Student: The target is the dihydroneopterin aldolase/epimerase domain-containing protein from Salinispira pacifica.

Target sequence: MPDISVYSDLSRGFLTFGPGFAGGEGEGMMIMTVGFQGLKISCIIGILEHERLTAQDIFCDLQVDIDVSPGAGISEEARSSRGSSPSEYARTENTAAEHTSDELSSTLDYRGLAEFAANFAVQGKYGLLENLAEDMISALQQRHPRIRSGMLEIRKPHAIADAEAALIRVKW

Starting minibinder: MKVTVRPNYAEKGLYSVIFFNDDGEPVAQGVDYDKAEFSGEVSEEDKKIILEKIKEYIEEAEQ

Structure prediction before any mutation:
Amino acid sequence: MPDISVYSDLSRGFLTFGPGFAGGEGEGMMIMTVGFQGLKISCIIGILEHERLTAQDIFCDLQVDIDVSPGAGISEEARSSRGSSPSEYARTENTAAEHTSDELSSTLDYRGLAEFAANFAVQGKYGLLENLAEDMISALQQRHPRIRSGMLEIRKPHAIADAEAALIRVKW
Amino acid sequence: MKVTVRPNYAEKGLYSVIFFNDDGEPVAQGVDYDKAEFSGEVSEEDKKIILEKIKEYIEEAEQ
């Protein structure tokens, strides 16, 4: 259960304000949680011979907590690149709101995270589930150093007789 | 280019590798080392680097 401070934002992702944050800095610190739940990925995973031949469905939950404070900027080129996207998105002037939006959406959003996770798992053809999880987190963190923390859970149905799924969960 | 090498433990000679492509995006690939086969599209330049890193991994594991 998310705490009461973020409950209203569960529909698209998470915007998190911790009560302990209010140490006098206030308005400049913002942590945003972005992610997805229940992403089905069909991939080769496992060390048994039959597992190397036939893709299995696994299910992935991923949440990352991102520091989106104002002034932690991206380059002026990134702003221009966004303005040069398909014609409908080219608009006239930059604004403070555009800078914040650009920082939030330019390199990391929930759709991009889901595409990364799916492609990583499908292309990697991992044997051990824990290696997939560890490498995915390490790659993600190196690509996006603004990630402060997160949670990754991968569920593998049919891995254990009489269990709904085996799982690995990592919080960092 | 930094390459991480993971054996998959299902068969000898099969690896998962992680590297950052020319766009700076992290990529994982399944690799059959003996056949020099990759699970997806990888540039010939990157393939050479990755295969050399797997070779180094194998040599270190034989010690």
């Amino acid at each position: 259960m998310p705490d009461i401070s973020v409950y209203s934002d569960l529909s698209r992702g998470f915007l998190t304000f911790g009560p302990g944050f209010a140490g006098g800095e206030g308005e400049g610190m913002m942590i945003m949680t972005v992610g997805f739940q229940g992403l089905k990925i069909s991939c080769i995973i496992g060390i048994l011979e039959h597992e190397r031949l036939t893709a299995q469905d696994i299910f992935c939950d991923l949440q990352v907590d991102i520091d989106v404070s104002p002034g932690a900027g991206i380059s002026e080129e990134a702003r221009s690149s966004r303005g040069s996207s398909p014609s409908e998105y080219a608009r006239t002037e930059n604004t403070a709101a555009e800078h914040t939006s650009d920082e939030l959406s330019s390199t990391l959003d929930y759709r991009g995270l889901a595409e990364f996770a799916a492609n990583f798992a499908v292309q990697g053809k991992y044997g051990l589930l824990e290696n997939l999880a560890e490498d995915m987190i390490s790659a993600l963190q190196q690509r996006h150093p603004r990630i402060r923390s997160g949670m990754l859970e991968i569920r593998k149905p049919h891995a254990i007789a009489d269990a709904e799924a085996a799982l690995i969960r990592v919080k960092w | 280019m930094k390459v991480t090498v993971r054996p998959n433990y299902a068969e000898k000679g099969l690896y998962s590798v992680i590297f950052f492509n020319d766009d700076g995006e992290p990529v994982a690939q399944g690799v059959d080392y003996d056949k020099a086969e990759f699970s997806g599209e990888v540039s010939e330049e990157d393939k050479k680097i990755i295969l050399e890193k797997i070779k180094e991994y194998i040599e270190e594991a034989e010690q």

Tutor: Every structure and change in binding here is a computational prediction, unconfirmed by measurement.

Student: In the first trial, the binder's Q29, on its third strand, hydrogen-bonds to target Q123. Does Q29R make this binder stickier?

Tutor: No, it is predicted to be about equally sticky, so the starting design remains the current lead. Arginine only grazes target Q123 and G124. Binder S16 gains a hydrogen bond to the backbone of target K125, while contacts with target R143 and F116 slip elsewhere, so gains and losses may cancel.

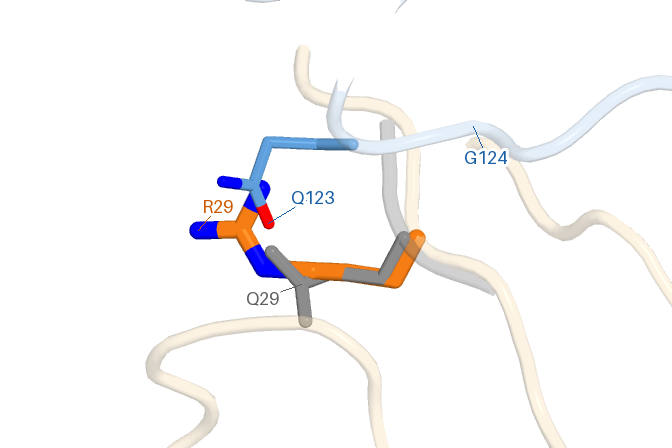
Close-up of Q29R by target Q123 and G124, with the old side chain gray, the new one orange and target residues blue. In every panel, a dashed line is a polar contact in that particular model; the text counts only contacts that most of the models share.

Student: Next door, binder A28 rests against target F120. Does A28Q help or hurt?

Tutor: It hurts badly in the prediction, which no longer places the binder reliably. A long, polar glutamine probably cannot fit where a methyl group meets the aromatic ring.

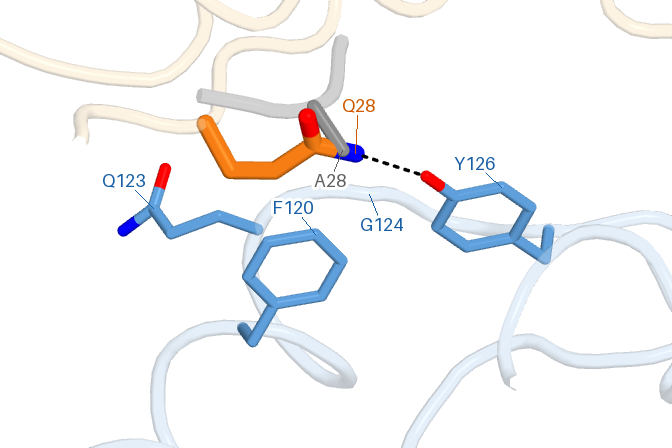
A28Q with target F120, Q123, G124 and Y126.

Student: Binder Y9, on the first strand, leans on target L128. Would you call Y9D a stronger or weaker binder?

Tutor: Stronger, as modelled, and it becomes the current lead. Aspartate makes no lasting target contact, and binder A10 and F20 give up some contacts. But binder N8 now nestles against target Y126 and G127, hydrogen-bonding to the G127 backbone. Removing the bulky ring may let this strand settle closer to that target loop.

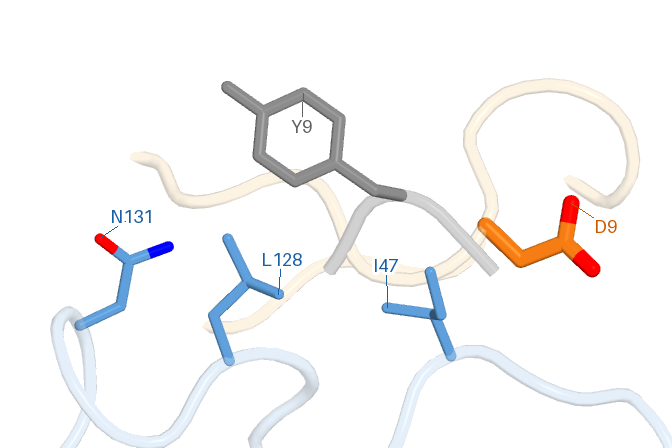
Y9D with target I47, L128 and N131.

Student: K53, in the binder's helix, has no regular contact with the target. What do you predict for target engagement with K53R?

Tutor: Probably no change, so we keep lysine. Arginine makes no contact either, and it preserves the positive charge at a position away from the interface.

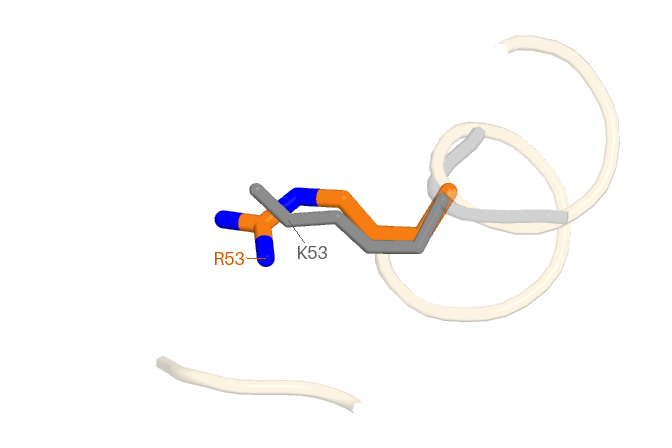
K53R, with no target residue near enough to draw.

Student: In the current lead, binder Q29 still hydrogen-bonds to target Q123. If we swap in Q29R now, does the binder hold on any differently?

Tutor: Yes, it is predicted to hold on better, making Y9D+Q29R the current lead. Arginine again just brushes target Q123 and G124, and binder G40 loses its backbone hydrogen bond to Q123, so the contacts don't explain the gain. The same mutation was neutral before Y9D, suggesting that its value depends on the surrounding design.

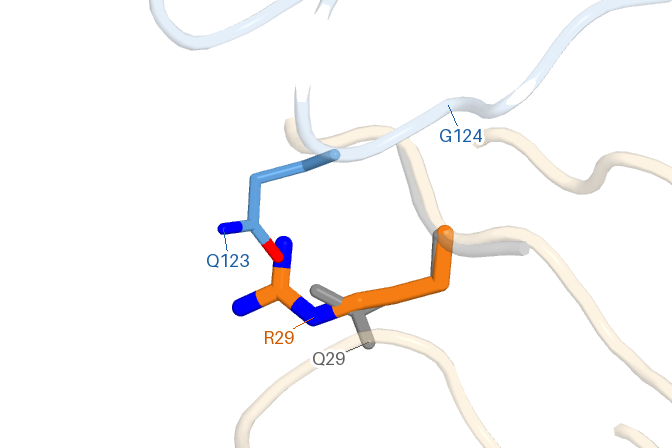
Q29R beside target Q123 and G124.

Student: Binder A36, on the fourth strand, makes no persistent target contact. Is A36G likely to make the binder stickier?

Tutor: No, predicted binding is about unchanged, and the current lead stands. Glycine also stays clear of the target, so the missing methyl group apparently matters little.

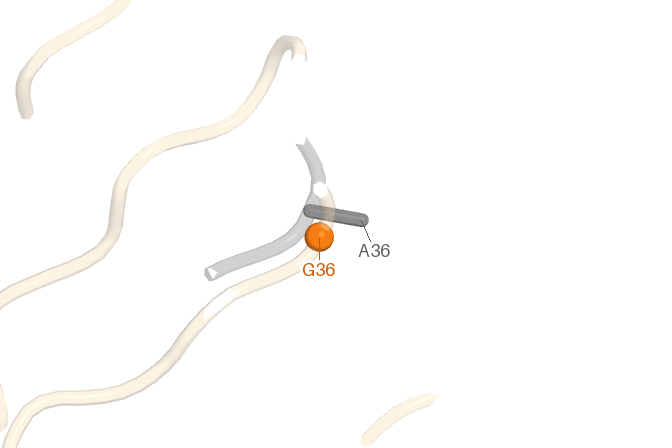
A36G, with no target residue close enough to show.

Student: Binder G40 sits in a loop and now only skims target Q123. Does G40A make the binder stickier?

Tutor: No, it is predicted to be far less sticky, with no trustworthy bound arrangement. Glycine allows close approaches and backbone angles that other residues resist. This loop may need that freedom, however light its direct contact.

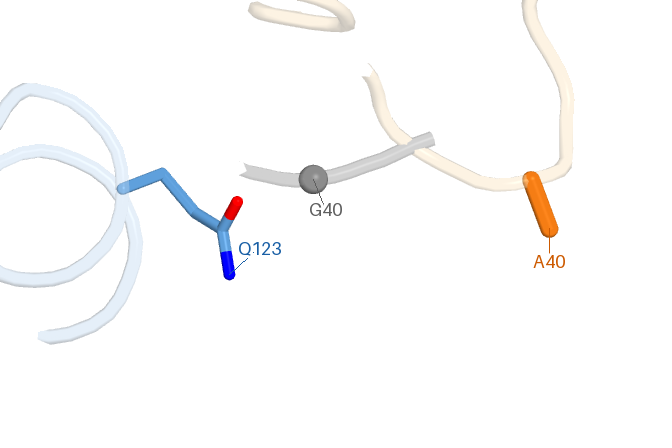
G40A laid onto the earlier design's pose, beside target Q123.

Student: Binder E25, on the third strand, forms a salt bridge with target R143. Does E25L help or hurt?

Tutor: It hurts the predicted binding greatly. The binder shifts, and leucine lies against target F116, N119 and F120. Other contacts appear, but binder R6 loses close contact with target Y126 and D135, and binder N8 loses its hydrogen bond to the target K125 backbone. The charge pair may help hold the binder in register, which new hydrophobic contacts don't make up for.

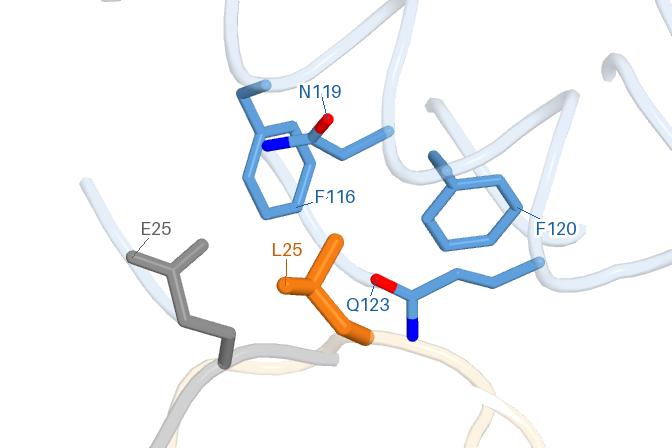
E25L with target F116, N119, F120 and Q123, the old binder laid onto the new pose.

Student: Binder N8 touches target R52, Y126 and G127, and hydrogen-bonds to the backbone of K125 and G127. Would N8V be a stronger or weaker binder?

Tutor: Neither; the prediction is comparable, and asparagine stays. Valine touches R52, Y126 and G127 too, but its side chain cannot hydrogen-bond. Filling this space may matter more than the polar bonds do.

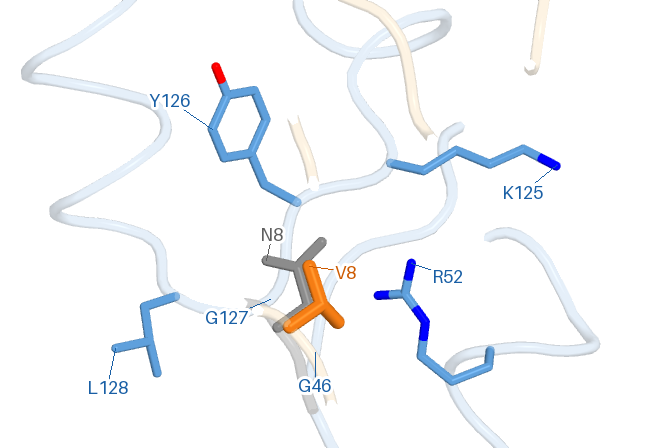
N8V among target R52, K125, Y126 and G127.

Student: Binder R29 lightly brushes target Q123 and G124. What is the expected consequence of R29Y for engagement?

Tutor: Probably weaker engagement, so arginine stays. Tyrosine brushes the same residues just as lightly. Arginine's charge or flexibility might suit this spot, but the contacts offer no clear explanation.

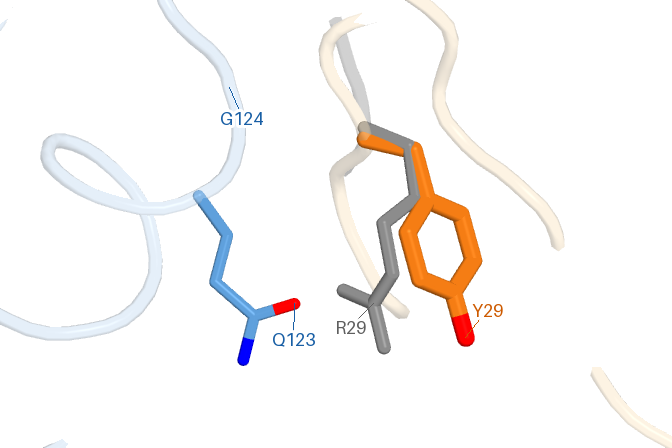
R29Y next to target Q123 and G124.

Student: Binder A28 now sits against both F120 and Y126 of the target. If we swap in A28G, does the hold change?

Tutor: Yes, the modelled binder loses much of its hold. Glycine hardly reaches target F120 and G124, and the Y126 contact is gone. Since glutamine also fared badly, this aromatic patch seems to want a small nonpolar group. Glycine may also loosen the strand.

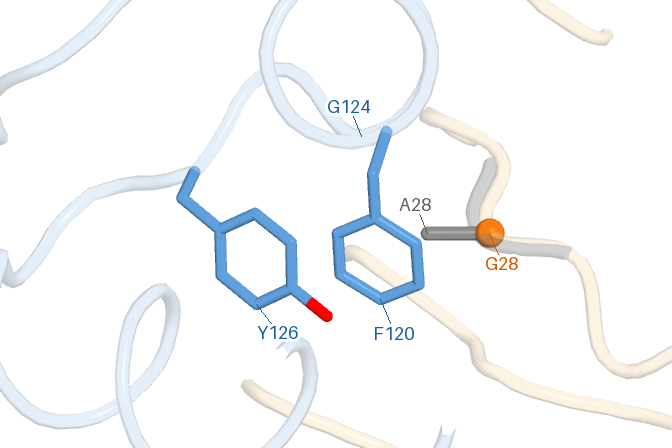
A28G with target F120, G124 and Y126.

Student: Binder R6, on the first strand, lies against target Y126, N131 and D135, and forms salt bridges with E134 and D135. Is R6F likely to be stickier?

Tutor: No, likely far less sticky, and the prediction finds no dependable placement. Phenylalanine offers bulk but no positive charge, which probably leaves those acidic target residues without a partner.

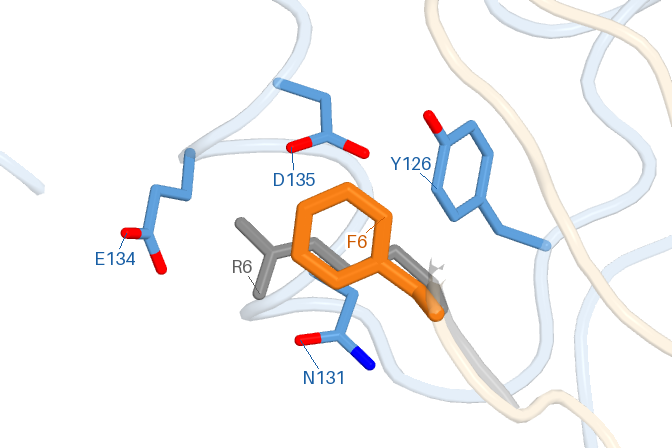
R6F laid onto the earlier design's pose, with target Y126, N131, E134 and D135.

Student: Binder F20, on the second strand, contacts target Q142. Does F20P make the binder stickier?

Tutor: No, about equally sticky by prediction, so we keep phenylalanine. Proline has no stable target contact, but binder P26 picks up Q142, perhaps compensating. Proline often disrupts strands, so I would not assume it is harmless to the fold.

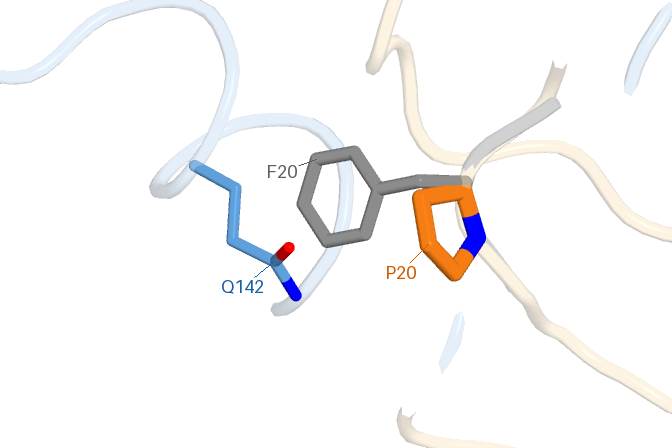
F20P near target Q142.

Student: Binder S39, in the loop with G40, hydrogen-bonds to the backbone of target Q123 and touches K125. Does S39G help or hurt?

Tutor: It is predicted to hurt severely, leaving the binder's position uncertain. Glycine removes the hydroxyl and adds flexibility, which plausibly releases this loop from the target backbone.

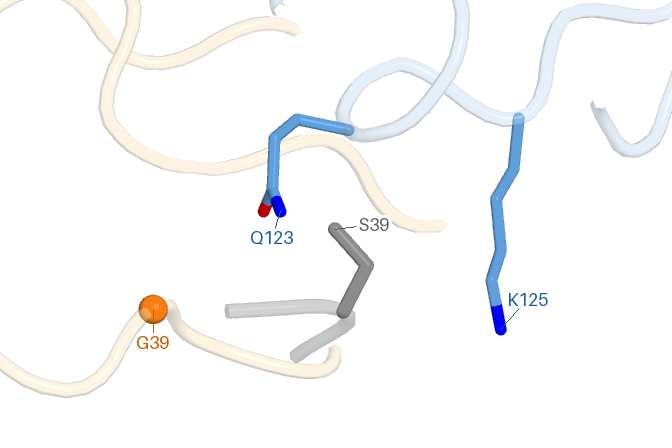
S39G laid onto the earlier design's pose, beside target Q123 and K125.

Student: Back to binder R6, with its salt bridges to target E134 and D135. Would R6E give a stronger or weaker binder?

Tutor: Much weaker, in the prediction, and no convincing complex emerges. Glutamate would bring negative charge up to an acidic patch. Together with R6F, this suggests that the position needs a positive charge, and that polarity or bulk alone won't do.

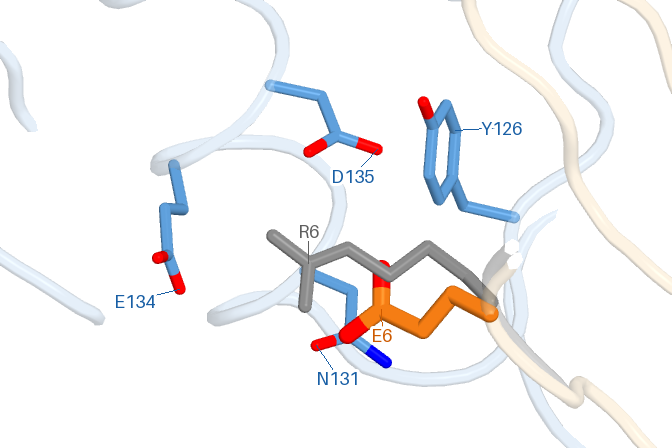
R6E laid onto the earlier design's pose, with target Y126, N131, E134 and D135.

Student: Binder S16, on the second strand, hydrogen-bonds to the backbone of target G124 and touches Y126. What do you predict for engagement with S16E?

Tutor: Probably far weaker engagement, with no reliable docking. Serine's short hydroxyl suits a close approach to a backbone carbonyl. Glutamate is longer, cannot normally donate that bond, and might be repelled by nearby target D135.

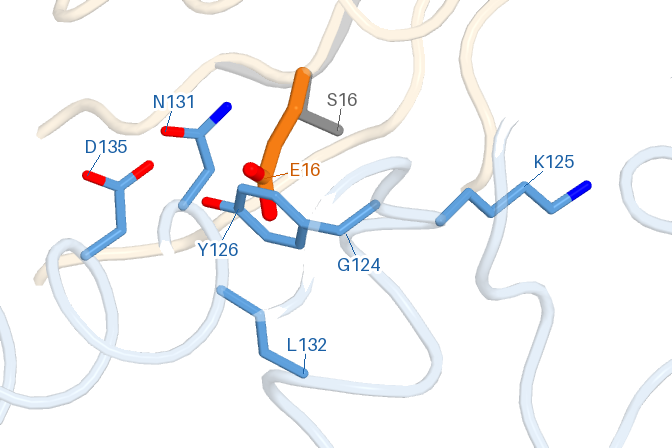
S16E with target G124, Y126, N131 and D135.

Student: Binder P26, on the third strand, sits against target A139 and R143. If we swap in P26L, does the binder hold on differently?

Tutor: Yes, its predicted hold drops sharply. Leucine touches target A139 and Q142 but leaves R143. Binder D9 gains backbone hydrogen bonds to target G127 and L128, while binder R6 loses target Y126, N131 and its salt bridge to E134. The larger side chain may nudge the binder enough to unseat R6.

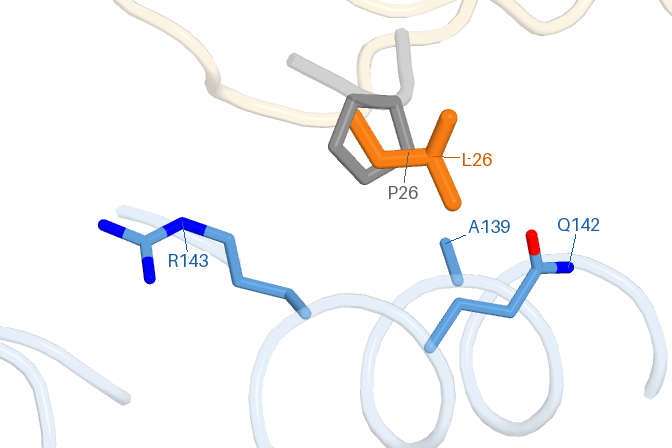
P26L against target A139, Q142 and R143.

Student: Returning to binder S39, which bonds to the target Q123 backbone and touches K125, is S39Y likely to be stickier?

Tutor: No, likely much less sticky. Tyrosine keeps the K125 contact but loses the hydrogen bond. Binder D9 again reaches target G127 and L128, while binder R6 loses contact with target Y126 and D135 and its bridge to E134. Taken with S39G, this suggests the site needs a hydroxyl at serine's short reach.

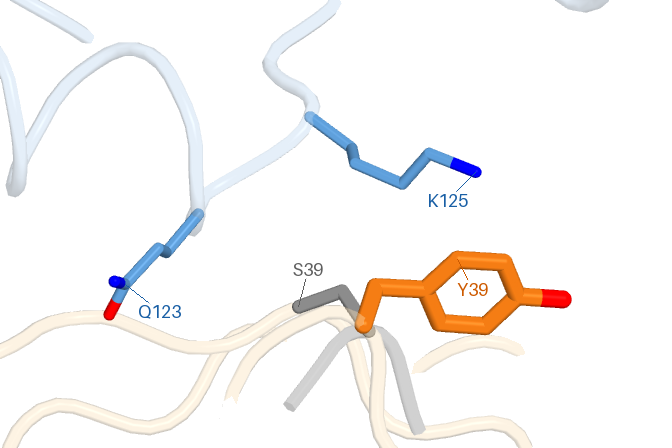
S39Y beside target Q123 and K125.

Student: Binder K12, in a loop, forms a salt bridge with target E49. Does K12L make the binder stickier?

Tutor: No, the prediction has it about equally sticky, so lysine stays. Leucine makes no sustained target contact, while binder G40 regains its backbone hydrogen bond to target Q123. This salt bridge appears dispensable, perhaps because a flexible loop holds it only loosely.

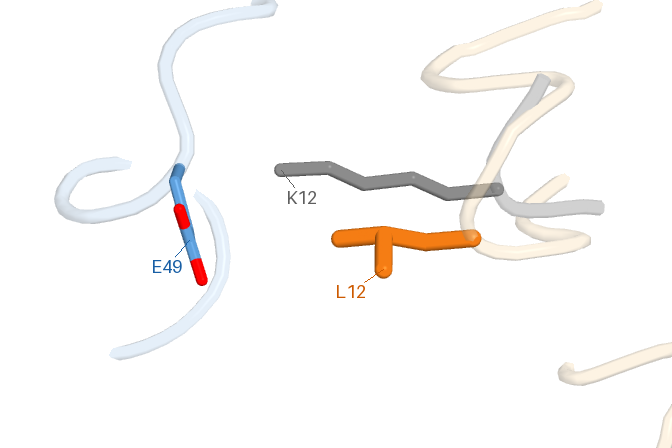
K12L near target E49.

Student: Which design is best overall?

Tutor: Y9D+Q29R, which is predicted to bind far better than the starting design.

Final sequence: MKVTVRPNDAEKGLYSVIFFNDDGEPVARGVDYDKAEFSGEVSEEDKKIILEKIKEYIEEAEQ

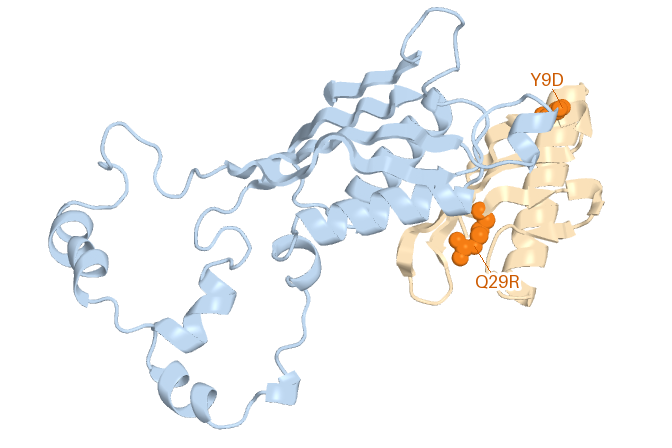
The whole final complex, with the target pale blue, the binder pale orange and the side chains that differ from the start as orange spheres.

Student: So what does this target want from a binder?

Tutor: The predictions favor charge pairs at both ends of a close-fitting sheet: binder R6 facing target E134 and D135, and binder E25 facing target R143. They favor small residues where the surfaces meet tightly, with binder A28 against target F120 and Y126, and compact binder P26 against target A139 and R143. Short hydroxyls at binder S16 and S39 reach the target backbone at G124 and Q123, and binder position 40 prefers glycine. The binder's I18 contact with target F120 and its G30 backbone bond to target Q123 appear in both the starting and final designs, though neither position is tested.

The predictions also favor aspartate over tyrosine at binder position 9 and, with that in place, arginine at 29, although neither touches the target much. Binder positions 8, 12, 20, 36 and 53 tolerate the mutations tried. What they disfavor is removing the charge at binder 6 or 25, adding bulk at 16, 26, 28, 39 or 40, and trimming 28 or 39 to glycine. New contacts are a poor trade when they pull R6 away from its acidic partners.